Mutating a nanobody against a putative acetyltransferase

The nanobody studied here covers a surface of a putative acetyltransferase where helices, strands and loops meet. The helices offer aromatic and aliphatic side chains, while the strands and loops carry many polar and acidic groups.

Target sequence: MFHLRQANSADLLRNYEIWRTAVEATHHFLDAANRETIGKMVAEEYLPNAEFTVAVDDHDLPHAFLGTTEHHMDALFVHADSRGMGLGRLLLDSFRAGKDAVTVDVNEQNPDATGFYERLGFKVTSRSELDDQGRPYPILHLRWDRPKG

Starting nanobody: EVQLVESGGGLVQPGGSLRLSCAASGRTSRVFLMGWYRQAPGKGRELVAGIGAKTGRTGYADSVKGRFTISRDNAKNTLYLQMNSLRPEDTAVYYCAFLSVTRGPGDLSFKDYWGQGTLVTVSS

Predicted structure:
């Protein structure tokens, strides 16, 4: 059984493991230098200084985390061993509650992520050929709109 | 896009004080960490102080702890560094930096934004 709560400092190492295992399982296109650089920023800067919602088990251990800004999903990661348990949807549904629209960006080279969001009602609205730093990692921009009626 | 402009540097005697300001413009909603860095002549750039944009958690280099205070004014979108009890070894160009979460490989990436720097000289 899983429930949601806000992350705290005791979750830092576990949330890093969530990120690391998820990326290793789904982002094979990411070269080792970029992965190391991103991982250092995640562990040392992002996780300690941003706010996250975590999905935790009956022992209060996180298995997934979500970071957001306003109506945009900045980060959604599920521990590789906990995939297929509905945790991404649980976090996303919590975020979408009370909102008419939300957005997310995904790597085009990670079709499993695109598939996940499309099955949950998101649509691709545009594509950037380069990432925000000008690197050749195309980004798909997705949007969900609350159904009318 | 975020633009940062530092001000407040100058010449000050040992034991004196200065207050640095960093005015931010543009879209700062995805910024999660703000900080001050410095670079002394012939040295690498080093972190001086940081503050979490959402958490308010502060951190300081050991060399400045107790003497410098980082703070922010969200209404003015401005980051400050209050520097007290200044020493000659604090002489450096001080840079304001904002770190945002952004799009990139791994569905998570980071972009840093830097000002042009402001010179602080501590000398008698």

Residues are numbered sequentially along each chain, without an antibody numbering scheme. Every structure and effect on binding is computed by a model, not measured. Each variant is made from the template, the best design so far, and compared with it. Mutations are always in the binder, and the template stays unchanged unless a variant replaces it.

Problem: Binder S29 in CDR1 grazes target T69 and E70, and T55 in CDR2 grazes target N49, A50 and E51. What do S29→I and T55→I do?

Solution: The variant is predicted to bind much more weakly. I55 packs against target E51 and forms a backbone hydrogen bond to it, but I29 has no steady partner. Binder K54 loses its hydrogen bond to target T68, and L99 leaves target M41. These losses may outweigh the gain.

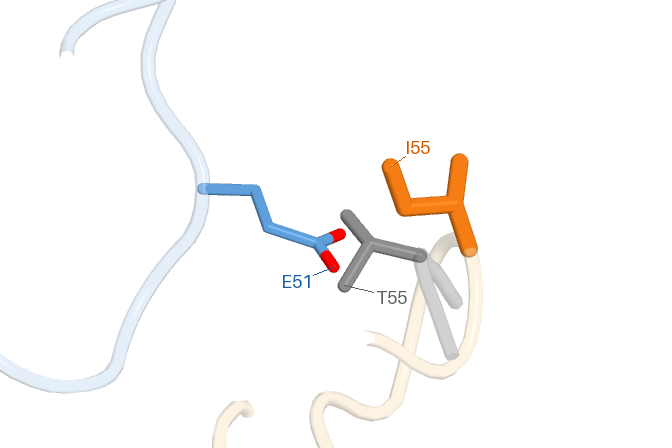
T55→I beside target E51, with the old binder laid onto the new pose, the old side chain gray, the new one orange and the target residue blue. These views use one predicted model apiece and draw its polar contacts as dashes; the text goes by what most predictions agree on, which may be fewer bonds.

Problem: R57 in CDR2 brushes target P48 and N49, while P105 in CDR3 rests on target L30, D131, R135 and Y137. How does R57→K with P105→G fare?

Solution: It is predicted to bind better and becomes the template. K57 makes no steady contact, and G105 trades proline's packing for a backbone hydrogen bond to target D131. Glycine's flexibility and free amide may help the loop settle, though neither mutation is tested alone.

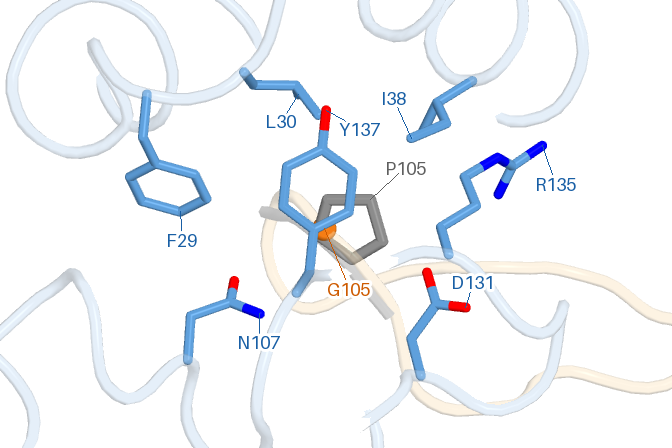
P105→G with target L30, D131, R135 and Y137.

Problem: D107 in CDR3 packs against and hydrogen-bonds to target H27, and shares backbone hydrogen bonds with target N107. What follows from D107→V?

Solution: The model predicts tighter binding, and V107 is carried forward. Valine packs against target V23, H27, L30 and I38, with backbone hydrogen bonds to target W19 and N107. This largely nonpolar pocket probably suits it better than a carboxylate. Nearby, binder R103 exchanges contact with target D105 for H72.

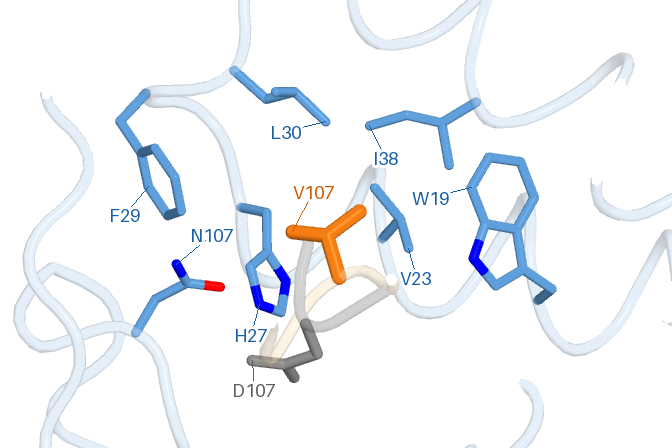
D107→V among target W19, V23, H27, L30, I38 and N107.

Problem: R103 in CDR3 lies against target H72 and hydrogen-bonds to it. What is the effect of R103→M?

Solution: The variant is a poorer predicted binder. Methionine leaves H72 for target D131, D132, I139 and H141. With several target aspartates nearby, the new packing probably fails to make up for the lost positive charge and histidine contact.

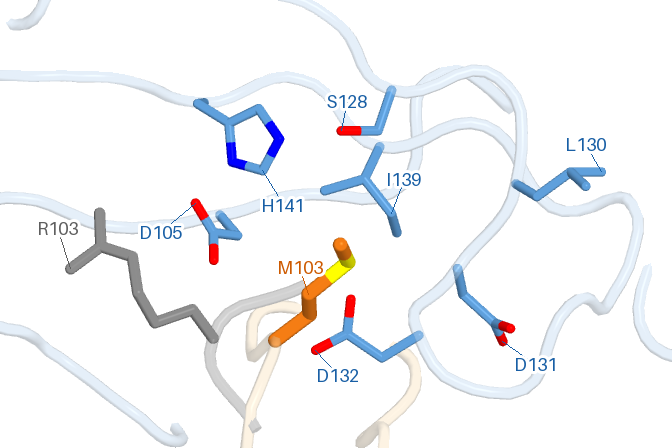
R103→M with target D131, D132, I139 and H141.

Problem: S29 now hydrogen-bonds to target E70, and V107 sits among target V23, H27, L30 and I38. What happens with S29→F and V107→D?

Solution: Predicted binding is much weaker, and the pose shifts. F29 finds no lasting partner, and D107 keeps target H27 and N107 but loses the nonpolar contacts. Undoing the earlier valine gain likely explains part of the drop, and F29 may add to it.

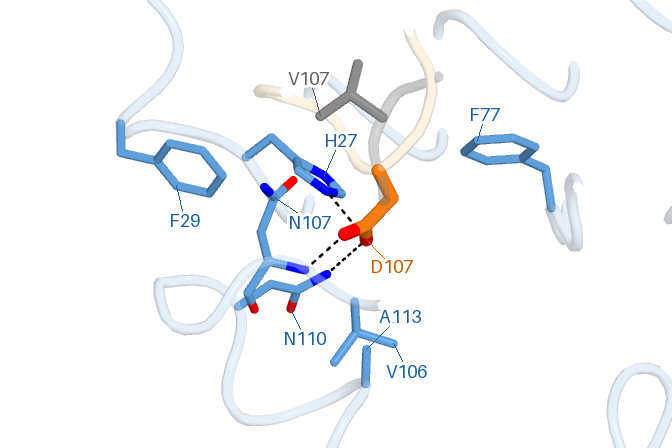
V107→D near target H27, F29 and N107.

Problem: L33 in CDR1 leans on target E45 and N49, whereas K111 in CDR3 has no steady target contact. How do L33→N and K111→G affect the design?

Solution: By the model, it is far less likely to bind. It cannot be placed reliably on the target, so no contacts explain the result or single out either mutation.

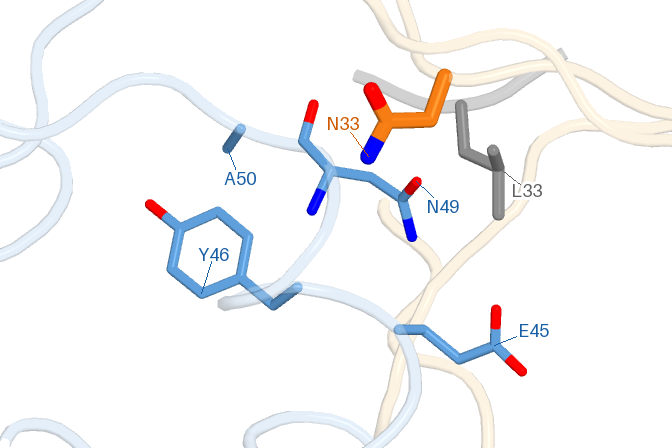
L33→N laid onto the earlier design's pose, with target E45, Y46, N49 and A50.

Problem: In CDR3, V101 touches target Y46 and D74, and T102 packs against and hydrogen-bonds to target D132. What comes of V101→I with T102→L?

Solution: This variant is predicted to bind more tightly and becomes the template. Both residues keep their packing partners, although L102 lacks threonine's hydrogen bond. Binder R103 gains a salt bridge to target D105, and V107 gains packing with target F29 and N107 while leaving V23. The larger side chains may seat the loop better, but their separate contributions are unknown.

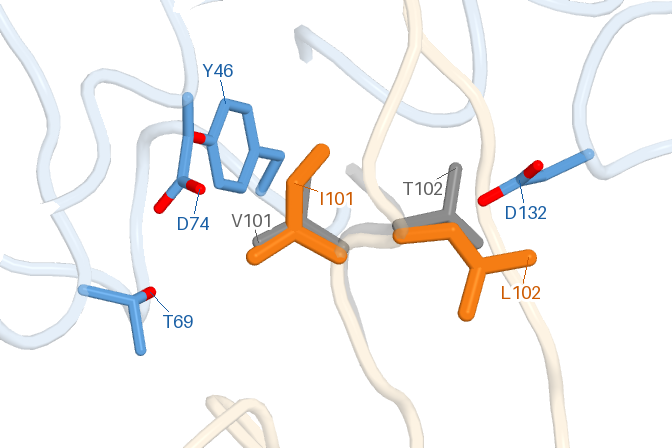
V101→I and T102→L with target Y46, T69, D74 and D132.

Problem: S29 lightly touches target T69 and E70. R103 meets target H72, forms a salt bridge with D105 and bonds through its backbone to D132. What do S29→D and R103→Q change?

Solution: The pair gives a much poorer predicted binder. D29 packs against target T69, while Q103 gives up arginine's contacts for target I139. Both mutations make the binder more negative beside acidic target residues, a plausible cause.

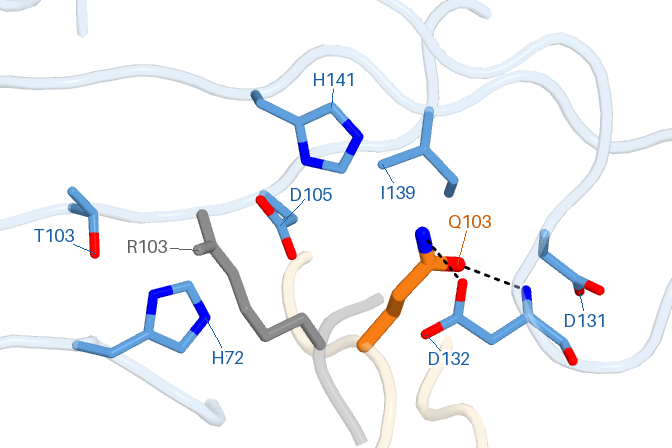
R103→Q with target H72, D105, D132 and I139.

Problem: L99 in CDR3 rests on the target helix at M41 and E45, and I101 on target Y46 and D74. How does L99→F with I101→H compare?

Solution: It is predicted to bind far worse, with no dependable pose. Rigid rings may fit poorly where aliphatic side chains sat, but there are no contacts to confirm this.

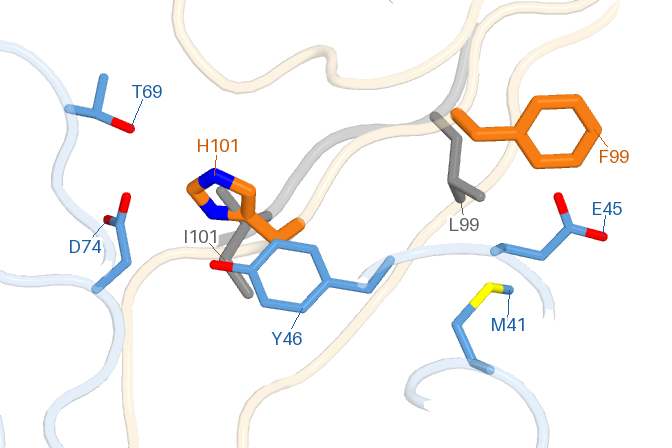
L99→F and I101→H with target M41, E45, Y46 and D74.

Problem: L33 touches target N49. L108 in CDR3 lies against target Y46 and F77, with a backbone hydrogen bond to target R135. What results from L33→R and L108→I?

Solution: The variant is predicted to bind more weakly. R33 keeps N49 and adds a salt bridge to target E45, while I108 keeps both aromatic partners and adds target A75. However, the bond to R135 disappears, and binder V107 leaves target Y137. Isoleucine's branching near the backbone may disturb the loop, though R33 could also be responsible.

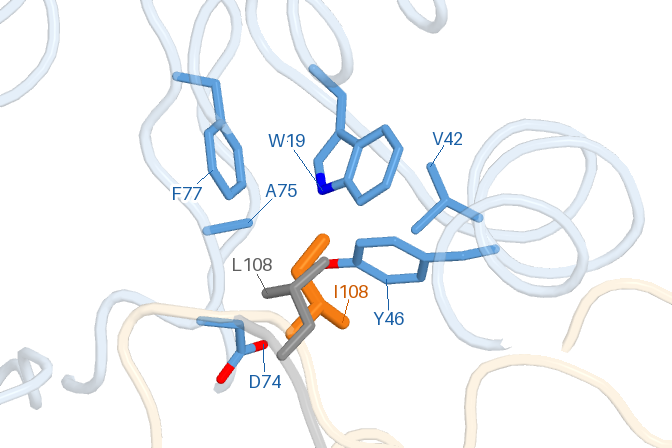
L108→I with target Y46, A75 and F77.

Problem: L102 rests on target D132, and R103 engages target H72, D105 and D132. What happens after L102→N and R103→M?

Solution: Binding is predicted to be much worse. Both new residues touch target D132, but position 103 loses H72 and the salt bridge. R103→M alone costs less on an earlier template, so either N102 adds harm or arginine may matter more in this one.

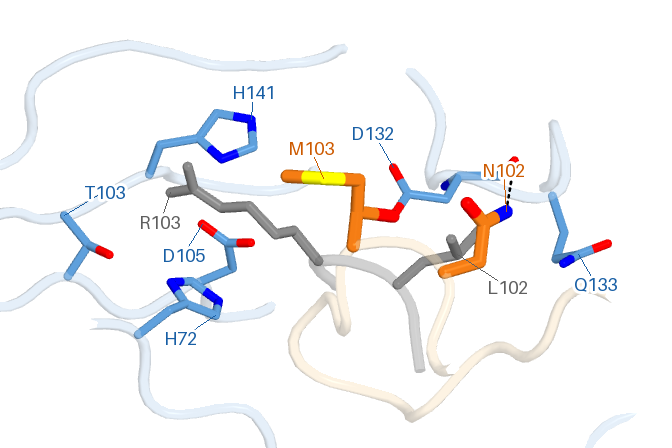
L102→N and R103→M with target H72, D105 and D132.

Problem: G52 in CDR2 only just reaches target N49. What does G52→L do?

Solution: The model finds the variant far less likely to bind and gives it no reliable placement. Leucine may crowd the site or distort CDR2, an inference without contacts to support it.

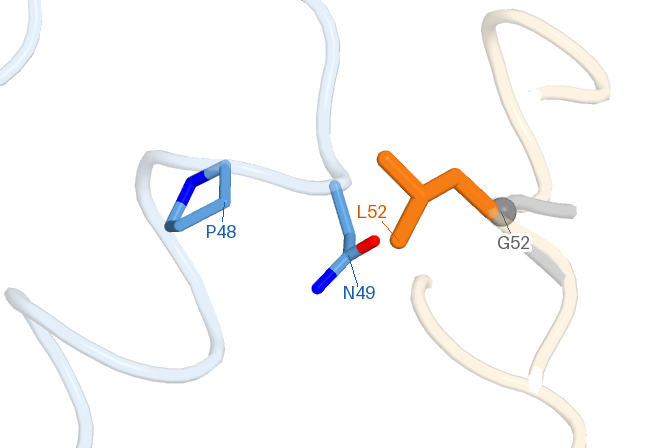
G52→L laid onto the earlier design's pose, beside target P48 and N49.

Problem: F110 in CDR3 nestles against target M41, V42 and Y46, and its backbone hydrogen-bonds to target Q133. How does F110→Y fare?

Solution: The tyrosine variant is predicted to bind much more weakly. Y110 touches target M41 and Q133 and keeps the backbone bond, but loses V42 and Y46. This nonpolar patch probably accommodates the added hydroxyl poorly.

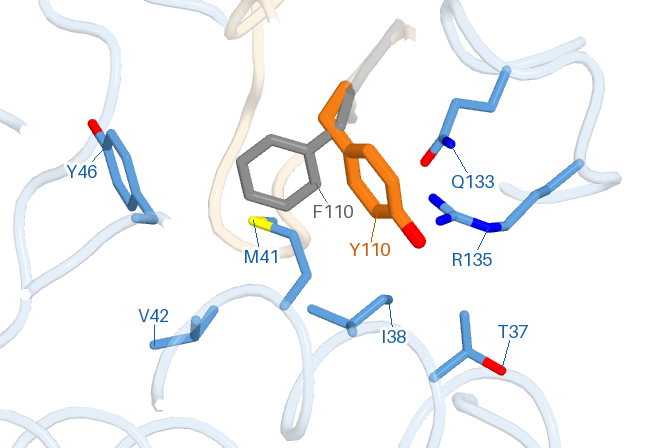
F110→Y with target M41, V42, Y46 and Q133.

Problem: S29 skims target T69 and E70, while F32 in CDR1 covers target E45, Y46 and A50. What is the effect of S29→F with F32→L?

Solution: The result is a far poorer predicted binder whose position is uncertain. Losing the ring against target Y46 may matter, but F29 also appears in an earlier weakened variant, so the cause is unresolved.

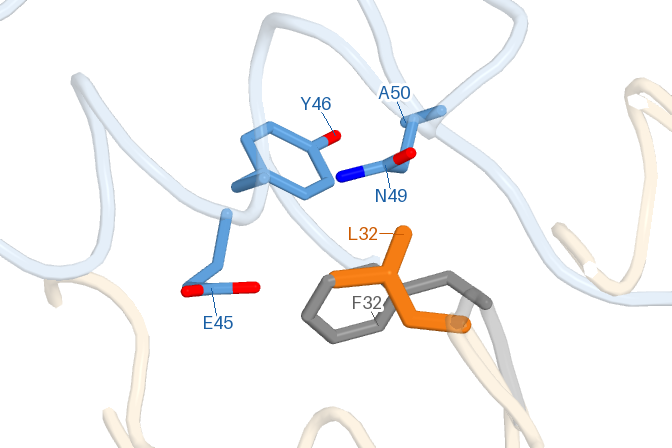
F32→L with target E45, Y46, N49 and A50.

Problem: T55 brushes target N49, A50 and E51, and R103 contacts target H72, D105 and D132. What follows from T55→V and R103→K?

Solution: The variant is predicted to bind about as well, and the template stays. V55 remains at the fringe, while K103 keeps target H72 without the salt bridge or backbone bond. This suggests that a long, positive side chain reaching H72 matters more than that particular bridge.

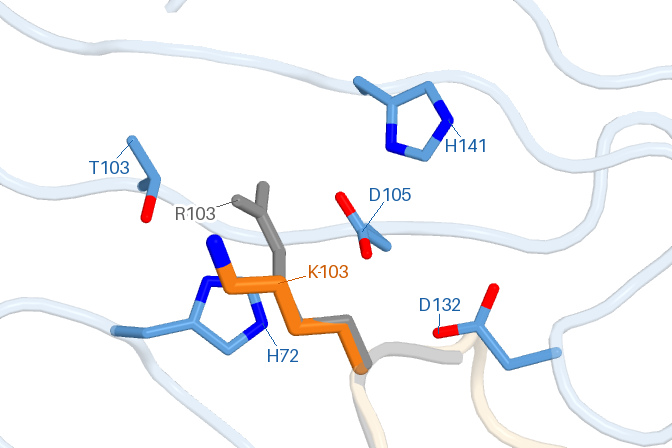
R103→K with target H72, D105 and D132.

Problem: L33 sits against target N49, and F110 against target M41, V42 and Y46. What do L33→I and F110→V bring?

Solution: Binding becomes far less likely, by the model, and no trustworthy pose emerges. Valine may be too small to cover phenylalanine's patch, although a contribution from I33 cannot be excluded.

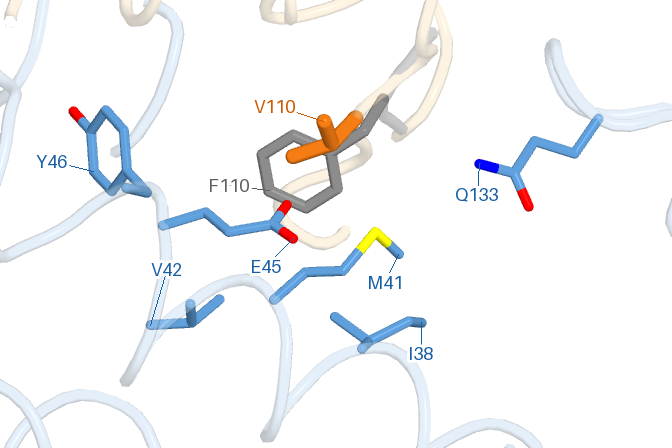
F110→V with target M41, V42 and Y46.

Problem: F110 packs with target M41, V42 and Y46, on a helix that also carries E45. What happens with F110→R?

Solution: Much weaker binding is predicted. R110 forms a salt bridge with target E45 and keeps M41 and the backbone bond to Q133, but loses V42 and Y46. Binder R30 also loses its salt bridge to target D74. As with tyrosine, a more polar side chain seems a poor exchange for the nonpolar packing.

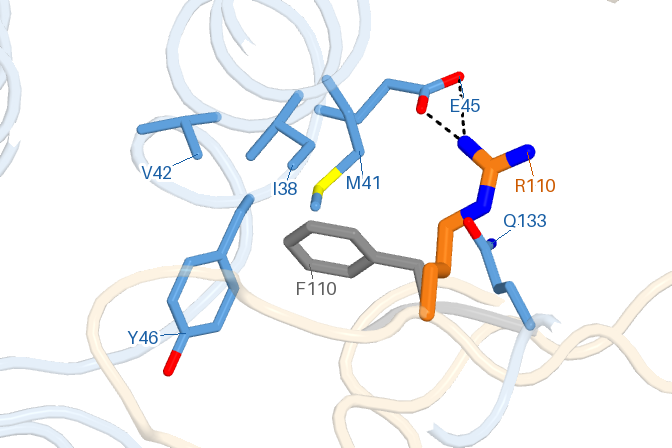
F110→R with target M41, V42, E45 and Y46.

Problem: L33 rests against target N49. What does L33→H do?

Solution: Predicted binding is essentially unchanged, and the template keeps leucine. H33 also packs against target N49, suggesting that this contact does not require a purely nonpolar side chain.

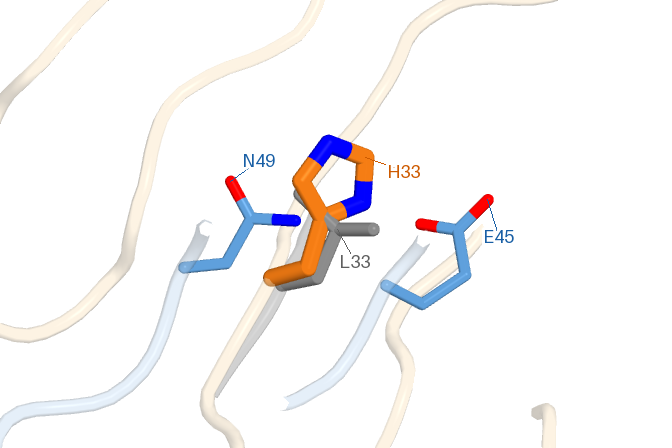
L33→H beside target E45 and N49.

The best design overall carries R57→K, V101→I, T102→L, P105→G and D107→V. It is predicted to bind far better than the starting nanobody, and its interface is modelled with confidence.

Final sequence: EVQLVESGGGLVQPGGSLRLSCAASGRTSRVFLMGWYRQAPGKGRELVAGIGAKTGKTGYADSVKGRFTISRDNAKNTLYLQMNSLRPEDTAVYYCAFLSILRGGGVLSFKDYWGQGTLVTVSS

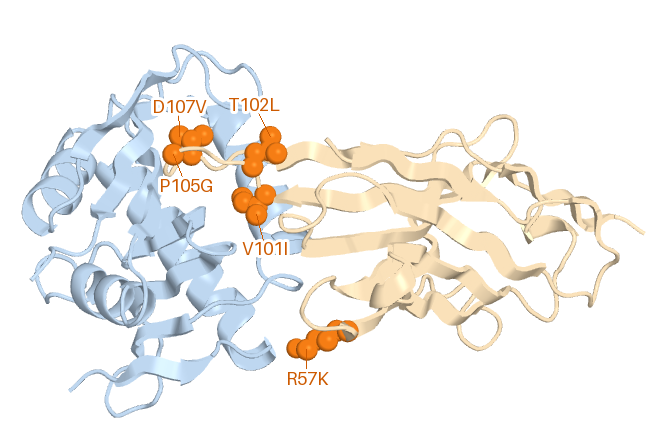
The whole final complex, with the target pale blue, the binder pale orange and side chains that differ from the start as orange spheres.

The predictions favor an interface carried mainly by CDR3. The clearest preferences are valine over aspartate at binder position 107, against target H27, F29 and L30; phenylalanine at 110, against target M41, V42 and Y46; and arginine, or apparently lysine, at 103, near target H72 and D105. With support only from paired mutations, they also favor aliphatic L99, I101, L102 and L108, flexible G105 and aromatic F32 in the binder. In CDR1, R27 and R30 form salt bridges with target E70 and D74, though neither is varied, and position 33 accepts leucine or histidine.

The predictions disfavor removing the positive charge at binder position 103, placing tyrosine or arginine at 110, and replacing G52 with bulky leucine. They also caution against gaining a salt bridge at the expense of existing nonpolar packing.